The target is a thioredoxin family protein from Alloalcanivorax.

Target sequence: RPAADGEHGPWVSLAGHGPLRDALAASADADRPVLVDFFAEWCVACKVMEDTTLADPEVLEAMAGFDLYRVDITEINDENQKIMAEYNIFGLPSFVFFDRDGREVPDARVLGEMDSERFLKHLDNKILPATGS

Starting binder sequence: QKEIYGHEYDEIETIDQYDVYYDSKYNAYVIYDRETGIRFGILPKNELISKLTLEEVLERIAEFYKLQ

A model of the two together, with the target as the first chain:
């Protein structure tokens, strides 16, 4: 997998509906759970999460078993509209979790900024049990 | 007006548990949920992305948190 440690650490940046679907399919084929971070440059809560929770070493360690994709929907265009409609994205940041079979973990989305303690509890209580991670 | 991360916004109103602010630079809403303490952004209003009214978005958010 290409190194994703540059500007955004372990996150792989994706643009467009097709690449996101292909990435999710590839992760499922590899028997790996997924976290997708839908964000935008105008989203203050997204920037806070990026600078705090998502930069926290404990959170990074807890996410080590996941394929991590980030999807920039800053631009108002047809591709991003299709993404938001298919994945029911109505507010940012949206963190969407998929299990090792490529199915979204039910009732487990995170909407909005969340500090490290809350995020780790979410992973422990809702995500890791459902993903075997 | 309030300013966070260089974004300036106006307090518009309160809808149920949500305090609603408007970011004029991006034509977007910033929402504070008083019940959860969570802050989030709602997608910019325009014809390509905003197919929902603010009330419809907040209703979907309320359903989302009821399922958690």
């Amino acid at each position: 997998r290409p190194a994703a440690d540059g500007e955004h650490g372990p996150w792989v940046s994706l643009a467009g509906h097709g690449p996101l679907r292909d990435a999710l399919a590839a992760s499922a084929d590899a028997d790996r759970p997924v976290l997708v971070d839908f964000f935008a440059e105008w989203c203050v809560a997204c920037k806070v999460m990026e600078d705090t929770t998502l930069a926290d070493p404990e959170v990074l360690e807890a996410m080590a078993g996941f394929d991590l994709y980030r999807v920039d929907i800053t631009e108002i265009n047809d591709e991003n509209q299709k993404i938001m409609a298919e994945y029911n994205i109505f507010g940012l940041p949206s963190f969407v979790f998929f299990d090792r079979d490529g199915r979204e973990v039910p009732d487990a989305r995170v909407l909005g900024e969340m500090d490290s303690e809350r995020f780790l509890k979410h992973l422990d209580n809702k995500i890791l049990p459902a993903t075997g991670s | 007006q309030k300013e966070i991360y260089g974004h300036e916004y106006d307090e518009i109103e309160t809808i149920d548990q949500y305090d609603v602010y408007y970011d004029s630079k991006y034509n977007a809403y910033v929402i504070y949920d008083r019940e959860t303490g969570i802050r989030f952004g709602i997608l910019p209003k325009n014809e390509l992305i905003s197919k929902l009214t603010l009330e419809e978005v907040l209703e979907r958010i309320a359903e989302f948190y009821k399922l958690q």

Every effect reported here rests on how a structure prediction model rates the interface, so structures and outcomes alike are computed, not measured.

## Round 1

Y26Q+L48Y+I61L+F64W is predicted to bind worse than the starting design, which remains the template, the best design so far. In the template, binder Y26 rests on target W42, I61 on target F90, and F64 on target R109, V110 and L111. The variant cannot be placed reliably, leaving the cause unclear.

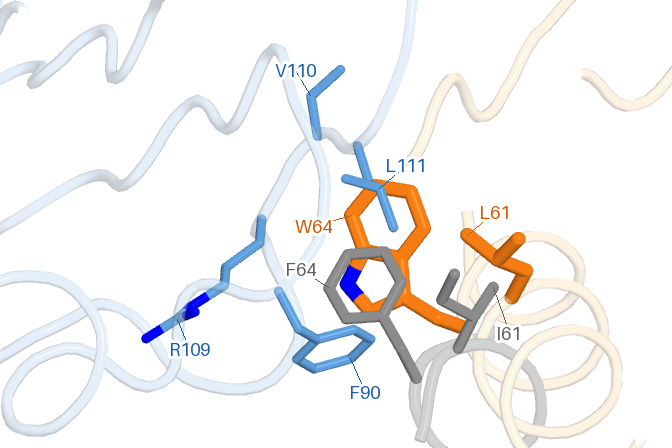
F64W and I61L near target F90 and R109 to L111, with old side chains gray, new ones orange and target residues blue. Throughout, dashed lines are the polar contacts of just the one model drawn; the description keeps to bonds found in a majority of the models.

## Round 2

R39Y+L43N+R60K is predicted to stabilize the complex greatly and becomes the template. Binder N43 leaves the leucine's hydrophobic contacts with target I73, M84, I89, F90 and L92, and lies against W42 and I76. Binder N46 and L48 now reach target M84, suggesting a better seated loop. Binder Y39 keeps the backbone hydrogen bond to target E113 without the salt bridge, and K60 still meets target F90.

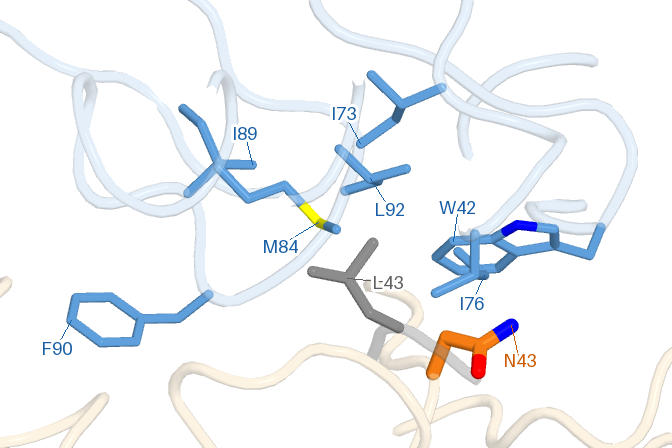
L43N among target W42, I76, M84 and F90.

## Round 3

Y39M+K45R+L48I is predicted to leave binding about the same and is not kept. Binder M39 adds packing on target V44, A45 and E113, R45 preserves the lysine's contacts, and I48 stays on target N88 and F90. Extra contact alone evidently need not help.

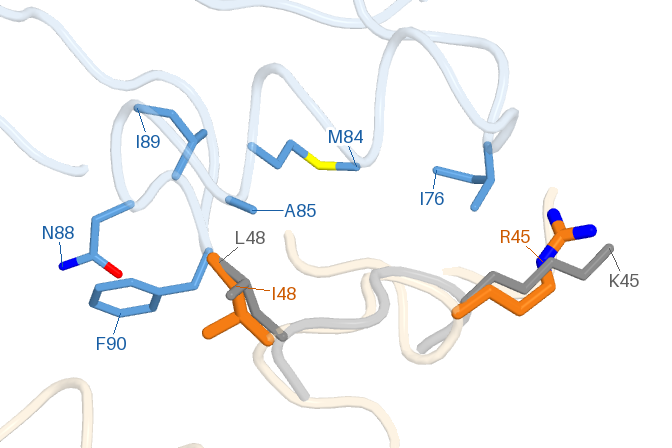
L48I and K45R beside target I76, N88 and F90.

## Round 4

Y39R+N43F+L48A is expected to hurt badly. Binder F43 exchanges target I76 for I73 and M84, A48 gives up target M84, A85, N88 and F90, and the binder shifts. Since R39 regains its salt bridge, the likelier problems are bulk at 43 and lost packing at 48.

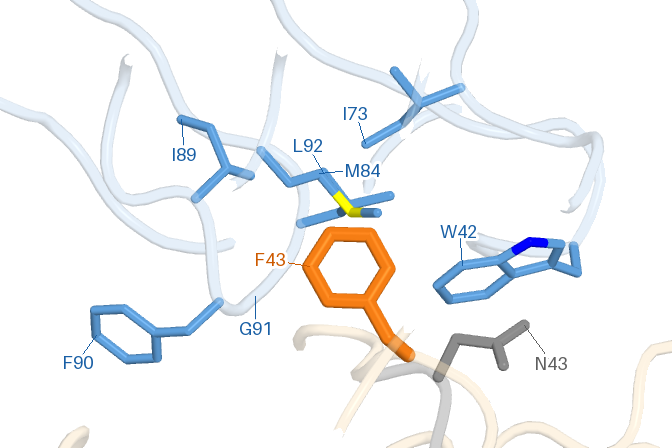
N43F among target W42, I73 and M84.

## Round 5

F40R+E47Y+I49F is predicted to impair binding severely. Binder R40 gains a hydrogen bond to the target L111 backbone and F49 packs against target F90, but binder positions 45 and 47 both lose backbone bonds to target Q81. A loosened loop, or charge in hydrophobic surroundings, may outweigh the gains.

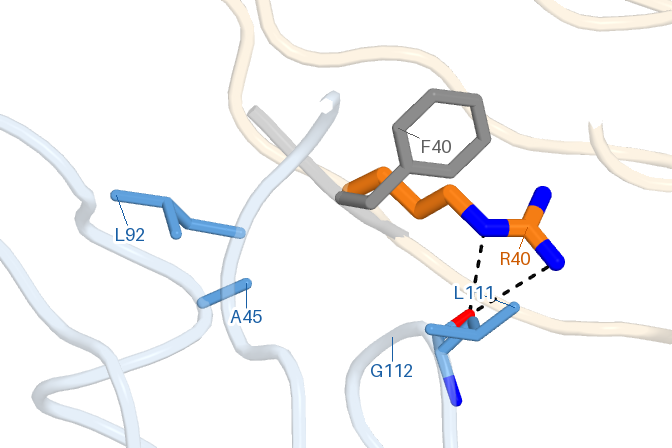
F40R near target L92, L111 and G112.

## Round 6

Y5Q+E47Q+L48K+Y65N is predicted to destabilize the complex greatly. Binder Q5 still touches target V44 and V48 but drops the hydrogen bond to E113. Binder K48 leaves the patch around target F90, and N65 loses target R109 and L111. Removing so much nonpolar packing plausibly explains the result.

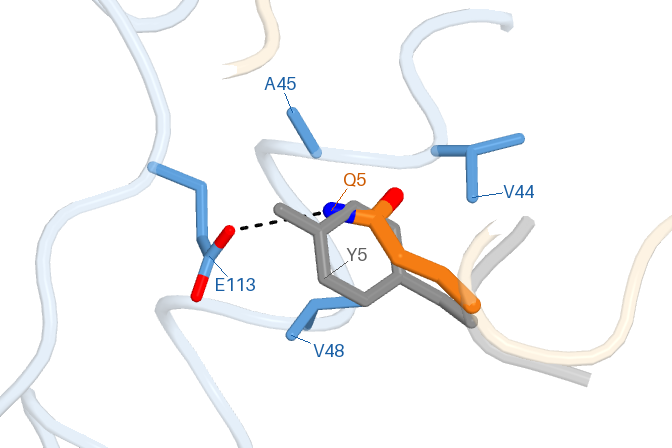
Y5Q beside target V44, V48 and E113.

## Round 7

H7Q+F40V+L67K is predicted to improve binding and is carried forward. Binder V40 retains target L111 and adds G91, while Q7 and K67 make little or no contact. A small, strand-favoring valine may fit better here, though it is not tested alone. Elsewhere, binder I4 gains target V44, and Y5 moves its hydrogen bond from target E113 to D51.

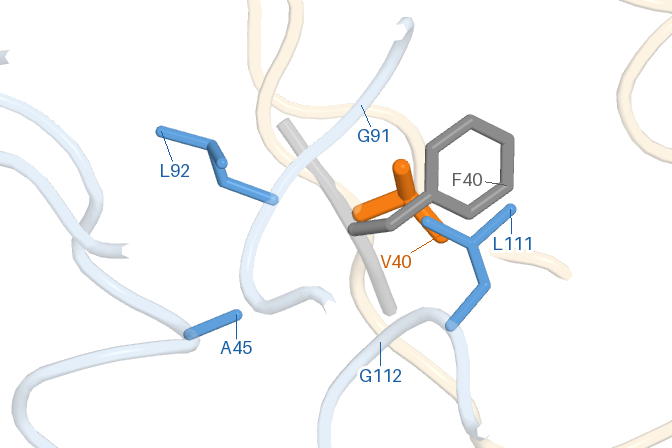
F40V beside target G91, L92 and L111.

## Round 8

With Q7S+V40Y+L52M, the design is predicted to bind far worse. Binder Y40 trades target L111 for F90, and the binder docks differently, perhaps because the tyrosine does not fit the valine's site. New hydrogen bonds from binder S7 to target E41 and K47 do not compensate, and M52 stays off the interface.

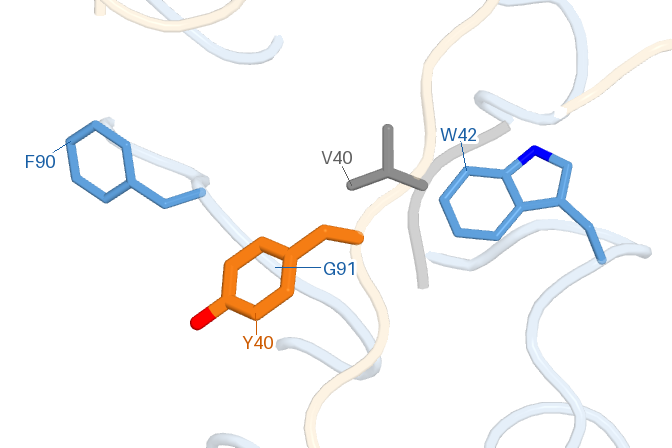
V40Y near target W42, F90 and G91, with the old binder laid onto the new pose.

## Round 9

K45I+E47T+L48I+Y65V is expected to hurt greatly. Binder positions 45 and 47 again lose their backbone bonds to target Q81, and V65 cannot make the tyrosine's hydrogen bond to target L111. L48I appears tolerated in round 3, which points toward these other losses.

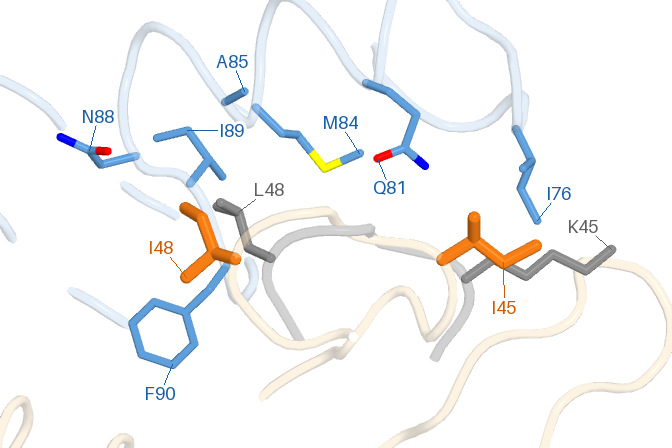
L48I and K45I near target I76, Q81, N88 and F90.

## Round 10

Q7L+V40Y+G41P+Y65R is predicted to impair binding severely. No reliable pose emerges, but chemistry suggests one cause. Binder G41 pairs backbone to backbone with target L92, and proline, rigid and lacking an amide hydrogen, suits such pairing poorly. Two binder residues contacting target L111, V40 and Y65, are also replaced.

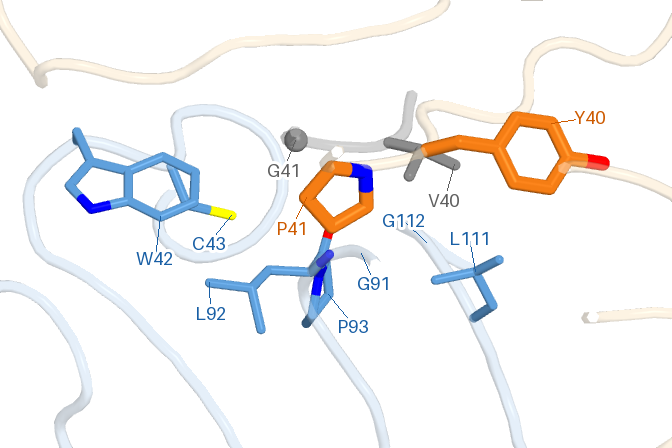
V40Y and G41P near target G91, L92 and L111, with the variant laid onto the template's pose.

## Round 11

Predicted binding is essentially unchanged by Q7S+Y39R+K67L, so the template stays. Binder R39 adds packing and a salt bridge to target E113, while S7 and L67 remain peripheral. The backbone bond, which every residue tried at 39 makes, may matter more than charge.

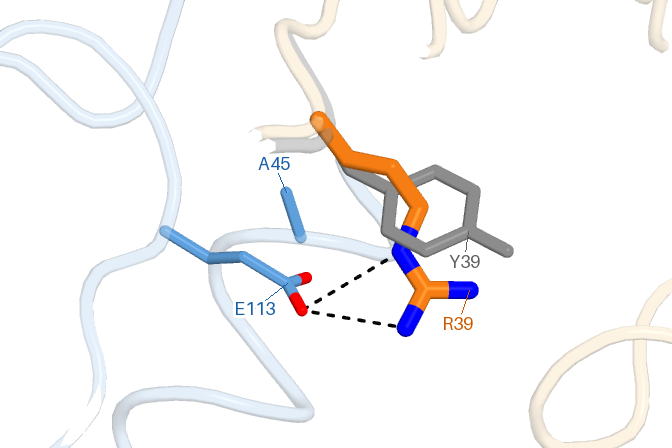
Y39R beside target A45 and E113.

## Round 12

V30I+I61M+Q68E is predicted to destabilize the complex. Binder I30 keeps target V44 and M61 packs against target F90, but E68 loses all the glutamine's steady contacts, including hydrogen bonds to the target A108 and R109 backbone. Glutamate's side chain cannot donate to backbone carbonyls, a plausible reason.

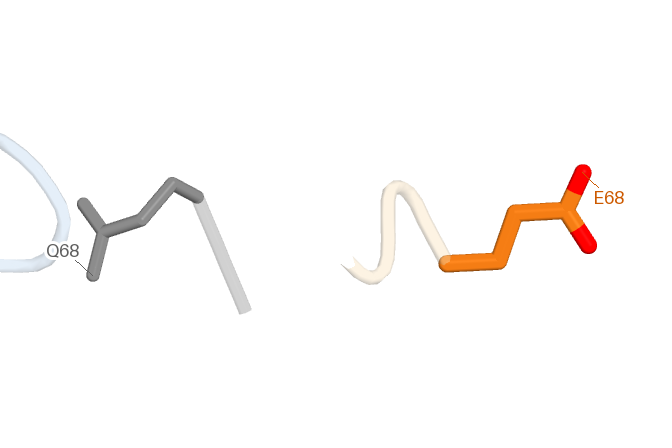
Q68E, with the old binder laid onto the new pose and no target residue close enough to draw.

## Round 13

Y39R+N46D+K60R+I61V is predicted to bind much worse. The salt bridge to target E113 forms, and binder R60 and V61 both meet target F90. However, binder D46 loses the hydrogen bond to the target I89 backbone, and neighboring N43 and K45 release target I76. Again an amide becomes an acid, possibly unseating the loop.

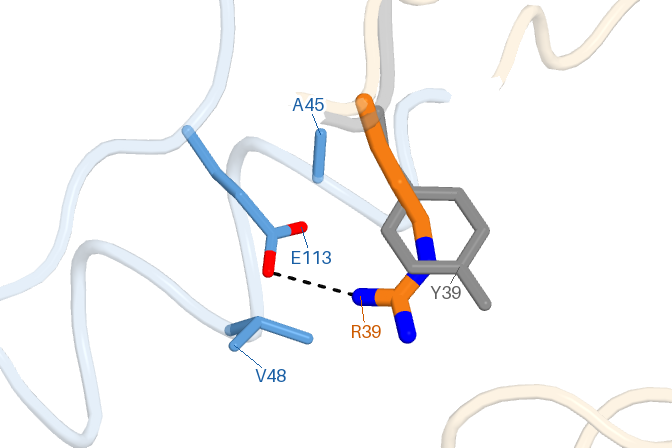
Y39R near target A45, V48 and E113.

## Round 14

Y5D+Y39W+N43S+N46D is predicted to destabilize the complex sharply. Binder D5 loses the ring's packing along target V44, K47, V48 and D51, and may be repelled by D51, formerly a hydrogen bond partner. Binder S43 loses target I76 and D46 disengages, so damage appears in two regions, although W39 holds target E113.

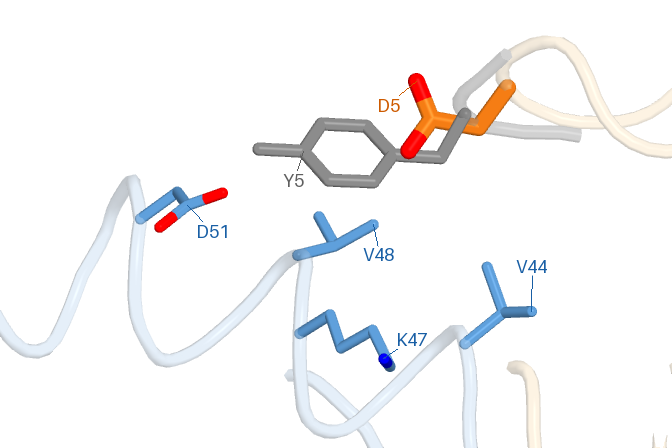
Y5D facing target V44, K47, V48 and D51.

## Round 15

I4T+T36L+I61T is expected to hurt substantially. Binder T4 only grazes target V44, binder V30 loses it, and Y5 releases target K47 and D51, suggesting a weaker hold on that helix. Positions 36 and 61 have little contact before or after, so their share is unclear.

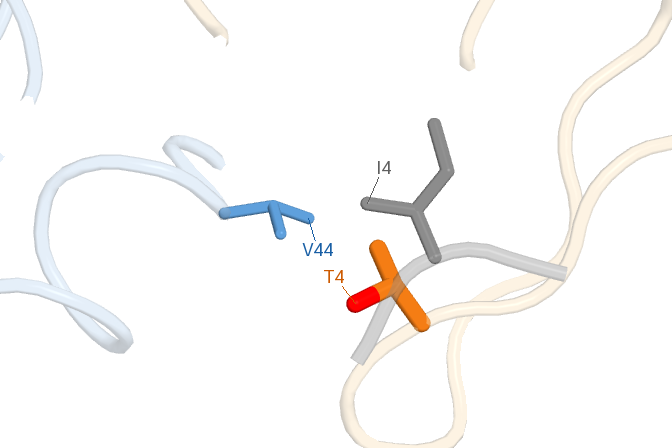
I4T beside target V44.

## Round 16

Y9R+Y26G+E47Q is predicted to be roughly neutral and is not adopted. Binder R9 and G26 largely give up target V44 and W42, respectively, while Q47 keeps the backbone bond to target Q81. Binder I4 and Y5 lose contacts much as in round 15, so those losses alone probably do not explain that result.

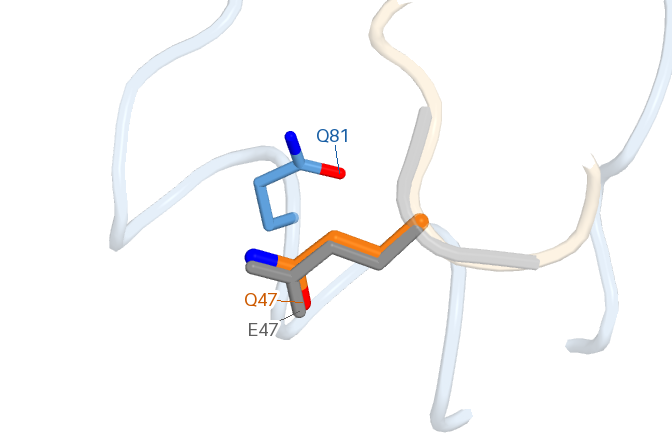
E47Q beside target Q81.

## Round 17

Y26F+I42L+Y65E is predicted to impair binding greatly. The binder adopts another pose, with F26 moving from target W42 to E41 and T74, L42 leaving target F90, and E65 losing target L111. Since position 26 tolerates even glycine in round 16, losing Y65 is a stronger suspect.

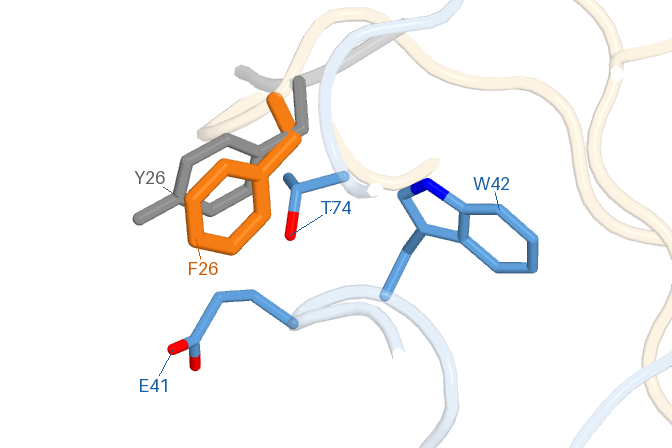
Y26F near target E41, W42 and T74, with the old binder laid onto the new pose.

## Round 18

I15V+I38L+K60R is predicted to bind worse. Binder L38 keeps target R118 but loses G112, and binder Q68 loses target D107 and A108. Binder R60 still touches target F90, and V15 has no steady contact. Isoleucine's branching may suit the strand at 38 better, but the contacts do not settle it.

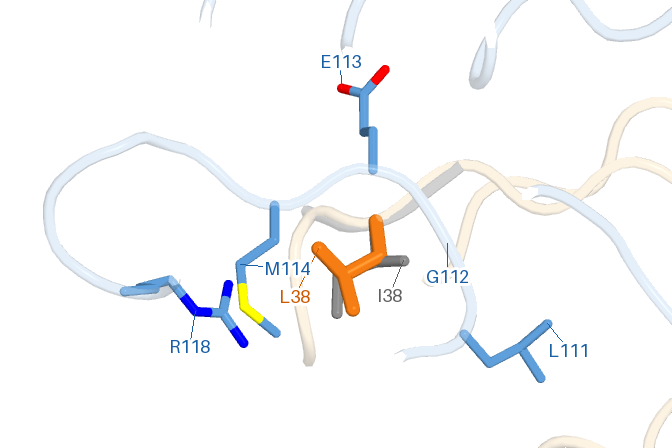
I38L near target G112, E113 and R118.

## Round 19

K2V+Y39R+I42V+P44L is predicted to bind better and becomes the template. Binder R39 packs against target A45 and forms the salt bridge to E113, while binder I49 gains target F90 as V42 eases away from it. Binder V2 and L44 make no steady contact. Y39R also appears in the neutral round 11, so the salt bridge alone is unlikely to explain the gain.

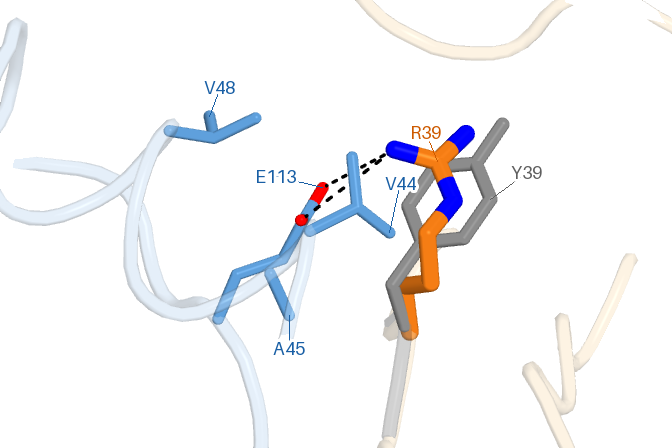
Y39R among target V44, A45, V48 and E113.

## The final design

The round 19 design is the best overall and is predicted to bind far better than the start. It carries K2V+H7Q+F40V+I42V+L43N+P44L+R60K+L67K, with the original R39 restored.

Final sequence: QVEIYGQEYDEIETIDQYDVYYDSKYNAYVIYDRETGIRVGVNLKNELISKLTLEEVLEKIAEFYKKQ

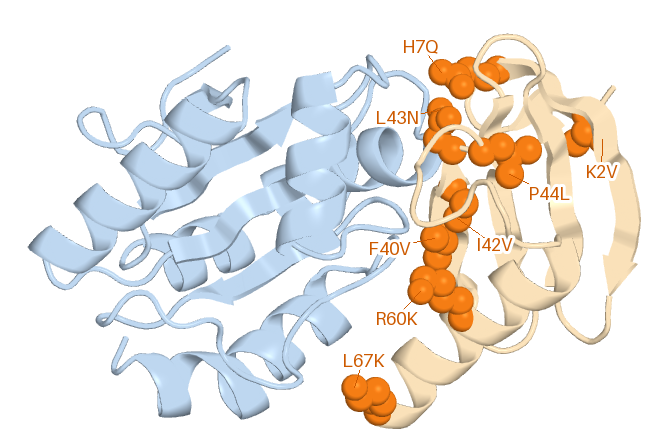
The final complex, with the target pale blue, the binder pale orange and side chains that differ from the start as orange spheres.

No mutation is tested alone, so preferences at single positions are inferences. The predictions favor a binder strand whose backbone pairs with target E113 and L92 through positions 39 and 41, with isoleucine at 38, compact valine at 40 and glycine at 41. Position 39 accepts arginine, tyrosine or methionine.

In and just before the following loop, they favor binder N43 against target W42 and I76, N46 bonded to target I89, backbone bonds from 45 and 47 to target Q81, and leucine or isoleucine at 48 against target F90. On the flanks, they favor aromatic binder residues, Y5 on the target's V44 to D51 helix and F64 and Y65 around target L111, along with an amide at 68.

Designs fare worse in the predictions when they carry acids at binder position 46 or 68, proline at 41, tyrosine or arginine at 40, phenylalanine or serine at 43, or any tested replacement of Y5 or Y65.